# Antibody recognition at a strand of a cupin protein

A phenylalanine, set on a strand beside a tyrosine, marks the site studied here. The target is a cupin domain-containing protein from the TACK group of archaea, and the binder is an antibody Fv.

Target sequence: MIKKITPKEYFTSERCYVAENYSTETVSIARATVKPGVTTKAHHLKNSVQEIYIITSGKGKVQIGNLEPTEVSPGDVVVIPANTSQKISNIGKSDLVFYCVCTPRFTEECYIDEEPEEP

Starting design: VH: QVQLQQSGPRLVRPSQTLSLTCAISGDSVSKTNGLWSWIRQSPSRGLEWLGRTILLARPLDDYAVSVKSRITVNPDTSRNQFTLQLNSVTPEDTALYYCARDYFTGRRGTLGFPYWGQGTLVTVSS VL: QSALTQPASVSGSPGQSITISCTGTSSNIGDYDSVSWYQQHPDKAPKVLLYEVSKRPSGVSSRFSGSKSGNTASLTISGLQAEDQADYHCSSAPDRHIPVFGGGTKLTVL

This is the structural model for those sequences.
Amino acid sequence: MIKKITPKEYFTSERCYVAENYSTETVSIARATVKPGVTTKAHHLKNSVQEIYIITSGKGKVQIGNLEPTEVSPGDVVVIPANTSQKISNIGKSDLVFYCVCTPRFTEECYIDEEPEEP
Amino acid sequence: QVQLQQSGPRLVRPSQTLSLTCAISGDSVSKTNGLWSWIRQSPSRGLEWLGRTILLARPLDDYAVSVKSRITVNPDTSRNQFTLQLNSVTPEDTALYYCARDYFTGRRGTLGFPYWGQGTLVTVSS
Amino acid sequence: QSALTQPASVSGSPGQSITISCTGTSSNIGDYDSVSWYQQHPDKAPKVLLYEVSKRPSGVSSRFSGSKSGNTASLTISGLQAEDQADYHCSSAPDRHIPVFGGGTKLTVL
């Protein structure tokens, strides 16, 4: 099976655009787009969900847990263990685009927002 | 507490532009978790969502397919309001128009419009 | 013509439980948990009763409950009261959080 690039994307409360490509119980793959100057909300994934970013274009700066903020470029892979805080900033002038791979799959239940805004 | 107060004309001629304003108190149009929508209601079509603005998603606002060639929803951060413009109206655009506020819940969920304006009945007629 | 199908009217007596159905397809209800329910009294804006199928906002009576089975969502009102006489609307916000609405149900309390 081949999953082609989808134009269907939607804006999320995390402040990025997401296009979902593939999901099974063991893995999910989505494309994320972060506009210039935007930082995603800090969050972590529970339920043993690991998340991997595969950077495809743009320039970012990622914060993982207590590690020093680190710049990322196309081809870089960011591995984020479960229960580990994560956020990423687009520090470039073009879109920051990366794939998010979650194992096991991402569900709304696993998402823990660390920067909640009041309703 | 959040309140949405609508204003705008109640009679519009065919082919003109319908313009409505929704003033916000107790909340801010600039909030990143906010979805600011226009919804209309008529006896023949019931409730019909028209479109919305999300400040951080601009210019990529969402509009209903039925009206997307004619509609614009704009935030106005300086006045803490948002507006509807619906171009080239016909008598079929006669309806009770509401502004409404929704929120993201988590990554993919929403609260389902906990706040509505008072409604503006707009008649499109010669 | 509404994307979601509701009965045009339902009725019940005070103290009874009643259920209002909202039927769509897998693409707008079955595959999503985004159904909301609204109560609308005459000359008033809709008021949200439930979101995400069964979740109740603060201040909404526990007499209102919701469920979904397959492509049909249900609103149940227990302990029916005279002030429950109103129009009830369902909606779902499937792909990209874009809502579609049912045609509405008039509830009469006899």

All structures and outcomes are computed rather than measured, with each effect reflecting how a predicted interface is rated. Binder residues carry HC for heavy chain or LC for light chain, and unprefixed residues belong to the target. Numbering is sequential along each chain.

In the starting design, which is the first lead, HC Ile54 and HC Phe104 rest against Phe11. In CDR-H3, HC Arg107 forms a salt bridge with Glu14, and HC Arg108 forms one with Glu20.

## 1. HC R108H

The swap HC R108H brings a predicted loss. The arginine lies against Tyr10 while pairing with Glu20, a combination that a shorter, mostly neutral histidine would probably struggle to reproduce. The variant cannot be placed reliably, so its contacts are unknown.

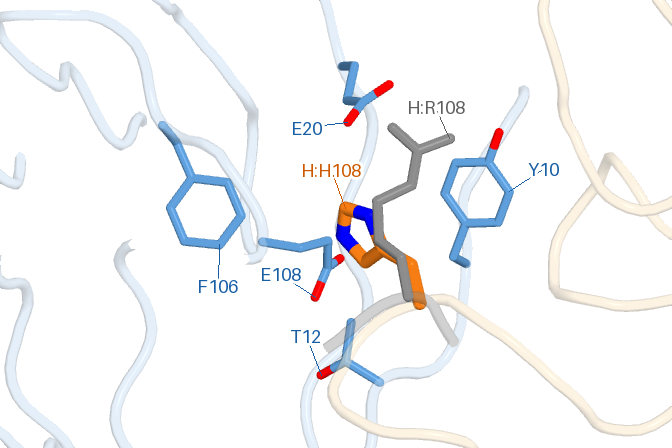
HC R108H near target Tyr10, Glu20 and Glu108, with the old side chain in gray, the new one in orange and target residues in blue. These views use one predicted model apiece and draw its polar contacts as dashes; only those that persist from model to model count as bonds in the text.

## 2. HC Y103L

HC Y103L comes out behind the starting design in the prediction. This CDR-H3 tyrosine has no consistent contact with the target, and the leucine variant has an uncertain pose. The ring might support the loop's shape, but the contacts do not explain the loss.

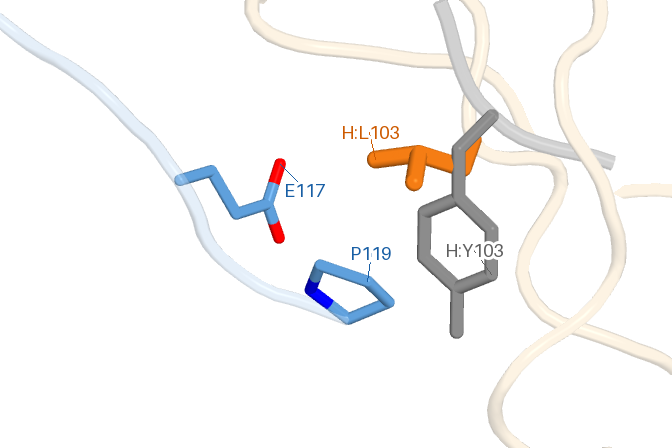
HC Y103L, shown with target Glu117 and Pro119.

## 3. LC H97N

LC H97N gives a predicted gain and becomes the current lead. Where the CDR-L3 histidine only grazes Tyr10 and Phe11, asparagine settles against Phe11 and hydrogen-bonds to its backbone. A compact amide seems well suited to this strand. Other contacts appear too, including a salt bridge from HC Arg108 to target Glu108 and a hydrogen bond from LC Asp95 to the Glu9 backbone.

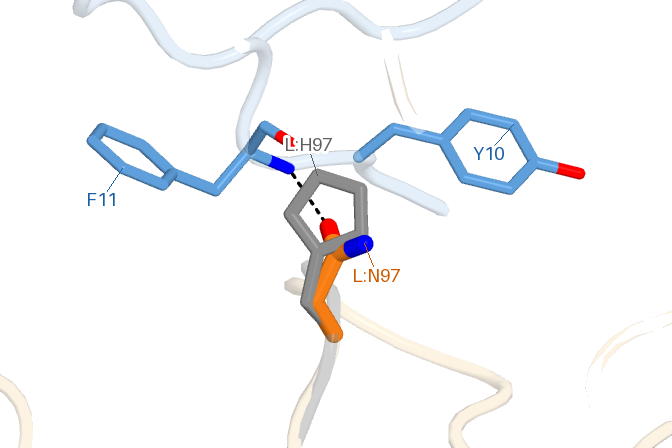
LC H97N beside target Tyr10 and Phe11, with the old binder superimposed on the new pose.

## 4. HC R108Y

With HC R108Y, the prediction puts the design behind the current lead. Tyrosine keeps the contact with Tyr10 and also touches Thr12 and target Glu108, but the salt bridges to Glu20 and Glu108 disappear. In this setting, the added packing apparently does not repay the lost charge pairing.

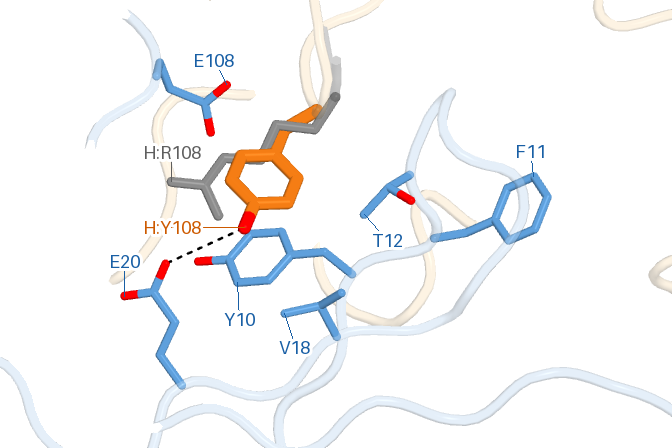
HC R108Y among target Tyr10, Thr12, Glu20 and Glu108.

## 5. HC G106N + R107N + R108Y

The combination HC G106N + R107N + R108Y produces a large predicted loss. In the current lead, this stretch of CDR-H3 bonds to Ser13 through its backbone and pairs with Glu14, Glu20 and Glu108. The variant yields no dependable pose. Removing both positive charges beside an acidic surface is a plausible cause, although the swaps' shares cannot be separated.

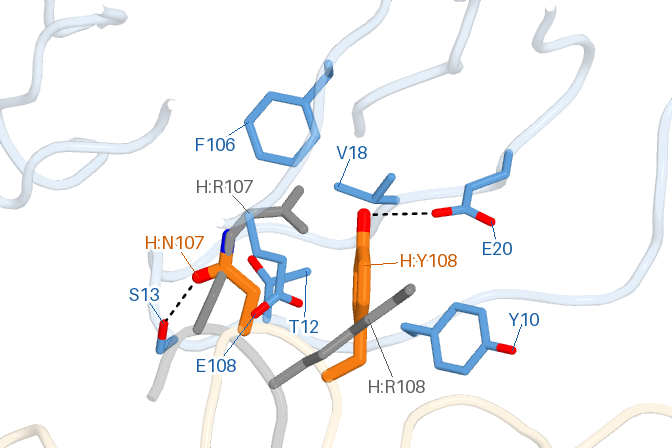
HC R107N + R108Y, with target Tyr10, Ser13, Glu20 and Glu108.

## 6. LC N97I

LC N97I falls far behind in the prediction. Isoleucine has no side-chain group to replace the asparagine's hydrogen bond to the Phe11 backbone, and its branching may crowd the strand. The new pose is uncertain, but the histidine and isoleucine results together suggest a need for a small, well-placed polar group.

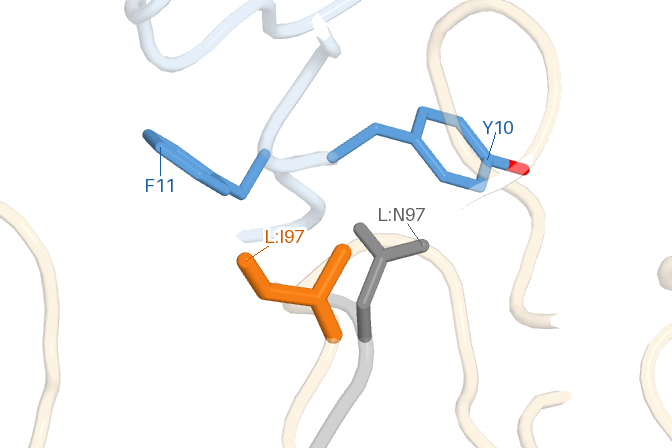
LC N97I beside target Tyr10 and Phe11, with the variant superimposed on the earlier design's pose.

## 7. HC L35K

A large predicted loss follows HC L35K. In the current lead, this CDR-H1 leucine makes a nonpolar contact with Phe11. Lysine would presumably bring a poorly solvated charge into that space, though the variant is not placed firmly enough to show it.

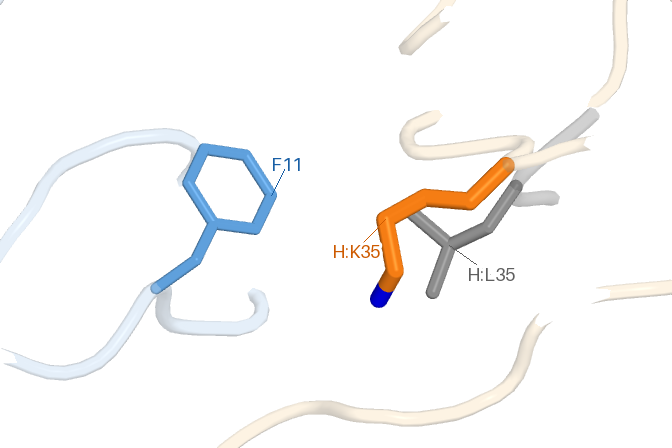
HC L35K next to target Phe11.

## 8. HC L60M + HC F104L + LC R96V

Together, HC L60M + HC F104L + LC R96V come out behind in the prediction. HC Met60 in CDR-H2 stays on Phe11 and exchanges Lys35 for Tyr17, while HC Leu104 touches the same residues as the phenylalanine it replaces. LC Val96 in CDR-L3 keeps the backbone hydrogen bond with Glu9 but gives up the arginine's salt bridge to it and the contact with Tyr17. That lost charge pair may matter, but no swap is tested alone.

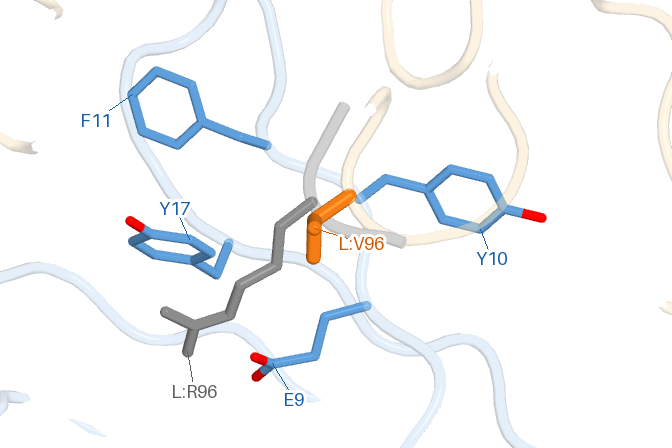
LC R96V, shown with target Glu9, Tyr10, Phe11 and Tyr17.

## 9. HC L35F + HC R107Y + LC D31G

HC L35F + HC R107Y + LC D31G yields a predicted gain, and all three swaps pass into the current lead. HC Phe35 meets Phe11 as leucine did, now with an aromatic ring. HC Tyr107 forfeits the arginine's salt bridges but still lies against Thr12, Phe106, Glu108 and Tyr111, and it both touches and hydrogen-bonds to Glu14. LC position 31, in CDR-L1, only brushes Lys8 before and after. Aromatic packing may underlie the gain, which this trial can assign only to the set.

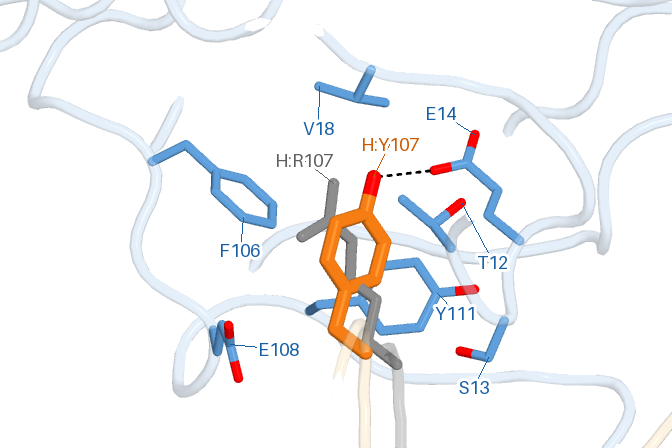
HC R107Y among target Thr12, Glu14, Phe106, Glu108 and Tyr111.

## 10. HC F35I

The prediction shows a large loss for HC F35I. Phenylalanine reaches Phe11, whereas isoleucine holds no lasting contact with the target, and the hydrogen bond from HC Thr32 to Arg15 also goes. Hydrophobicity alone seems insufficient: a side chain that branches close to the backbone probably has the wrong shape to span this gap.

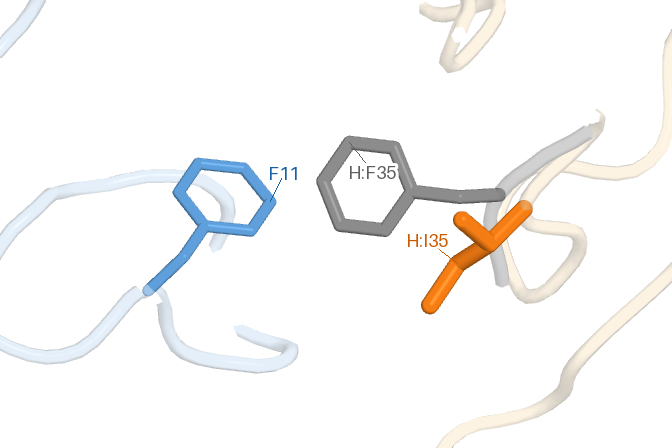
HC F35I, shown with target Phe11.

## 11. HC K31L + T32N + F104L

HC K31L + T32N + F104L lands far behind the current lead in the prediction. In CDR-H1, HC Leu31 loses the lysine's faint contact with the target's acidic tail. HC Asn32 bonds to Arg15 through its own backbone but lacks the threonine's hydrogen bonds to Glu117. HC Leu104 still covers Phe11 and Ser13 and adds Thr12. The lost polar contacts offer one explanation, although removing the ring at HC 104 may also contribute.

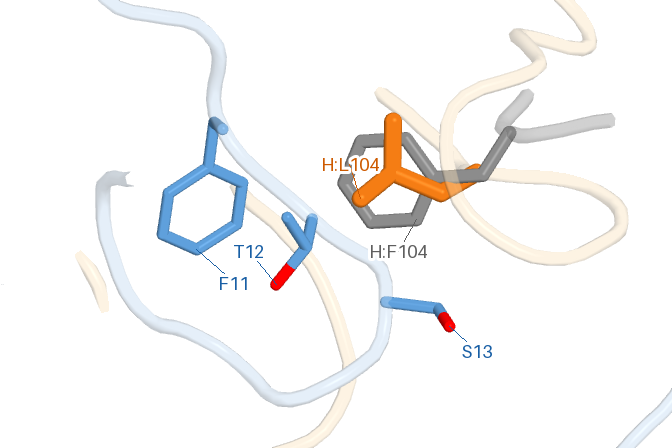
HC F104L beside target Phe11, Thr12 and Ser13.

## 12. HC R108Y

Made in the current lead, HC R108Y comes out ahead in the prediction and is kept. Tyrosine again gives up the salt bridges to Glu20 and Glu108 and rests on Tyr10 and Thr12, but it now reaches target Phe106 as well. The backbone of HC Tyr107 also gains a hydrogen bond to target Glu108.

The same swap loses in trial 4, so its value depends on the background introduced in trial 9. The adjacent HC Tyr107 is the likeliest influence, perhaps by helping to seat the new ring.

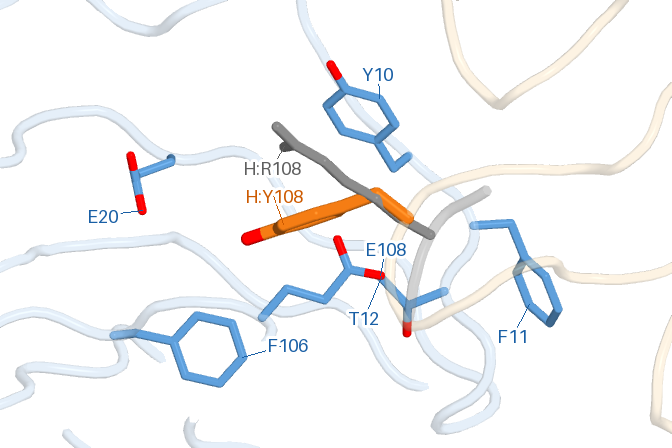
HC R108Y among target Tyr10, Thr12, Glu20 and Phe106.

## 13. HC Y107D

HC Y107D causes a large predicted loss. The ring's broad contact with Thr12, Glu14, Phe106, Glu108 and Tyr111 vanishes, and aspartate puts a negative charge near Glu14. HC Tyr108 also loses touch with Phe106. Lost packing and charge repulsion probably act together.

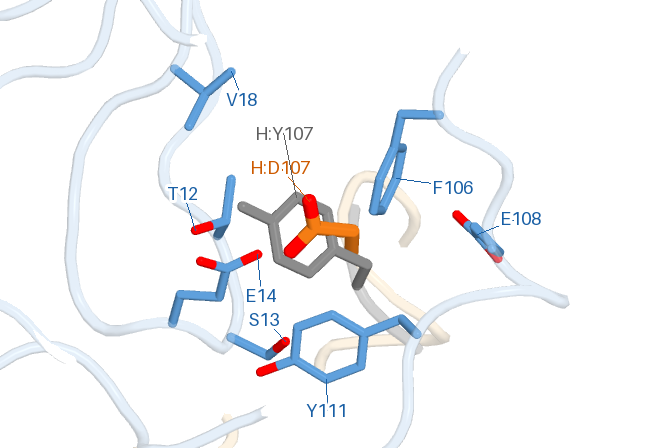
HC Y107D, shown with target Thr12, Glu14, Phe106, Glu108 and Tyr111.

## 14. HC F35L

The reversion HC F35L comes out behind in the prediction. Leucine only skims Phe11 here, whereas phenylalanine sits against it. This isolates one swap from trial 9 and supports a contribution from the ring, probably through its greater reach and flat surface.

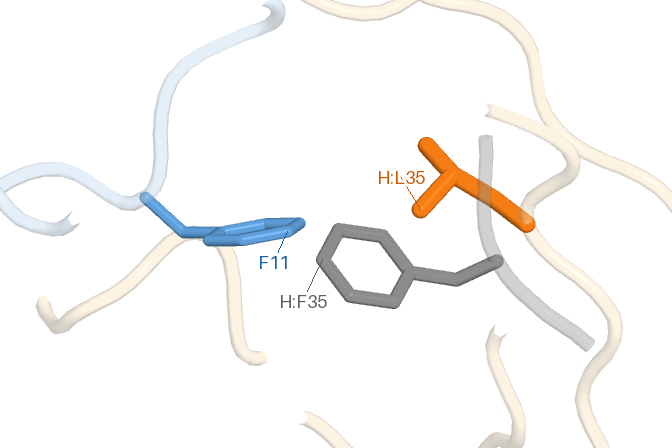
HC F35L next to target Phe11.

## What the target favors

The best design is that of trial 12, far ahead of the start in the prediction and with a confidently modelled interface. It carries HC L35F + R107Y + R108Y and LC D31G + H97N.

Final design: VH: QVQLQQSGPRLVRPSQTLSLTCAISGDSVSKTNGFWSWIRQSPSRGLEWLGRTILLARPLDDYAVSVKSRITVNPDTSRNQFTLQLNSVTPEDTALYYCARDYFTGYYGTLGFPYWGQGTLVTVSS VL: QSALTQPASVSGSPGQSITISCTGTSSNIGGYDSVSWYQQHPDKAPKVLLYEVSKRPSGVSSRFSGSKSGNTASLTISGLQAEDQADYHCSSAPDRNIPVFGGGTKLTVL

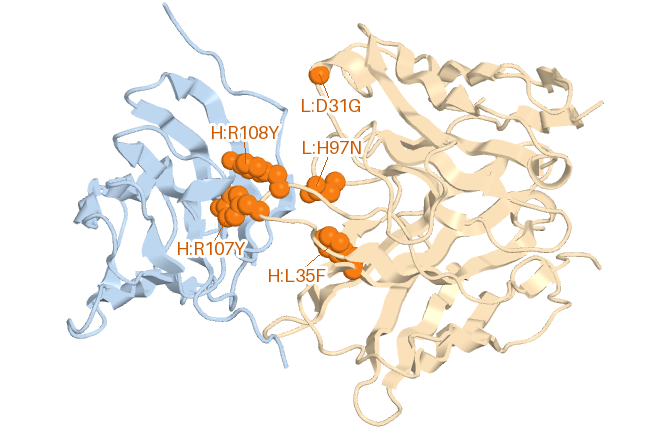
The whole final complex, with the target in pale blue, the binder in pale orange and side chains that differ from the start as orange spheres.

The predictions favor a nonpolar surround for target Phe11, supplied by HC Phe35, HC Leu60 and HC Phe104. At HC 35, phenylalanine does better than leucine, and isoleucine and lysine fare poorly. The backbone of Phe11 is best served by asparagine at LC 97.

In CDR-H3, they favor a large side chain at HC 107 that covers the patch around target Phe106 and Tyr111 and offers Glu14 a polar partner. At HC 108, tyrosine is preferred in the design carrying HC Tyr107, HC Phe35 and LC Gly31, and arginine in the design without them. HC Tyr103 is worth retaining, as are HC Thr32 and LC Arg96, though the evidence for the latter two, like that for HC Leu60 and HC Phe104, comes only from combined swaps.

Above all, the predictions disfavor a charged or β-branched residue at HC 35, a carboxylate facing target Glu14, and a nonpolar replacement for the amide at LC 97.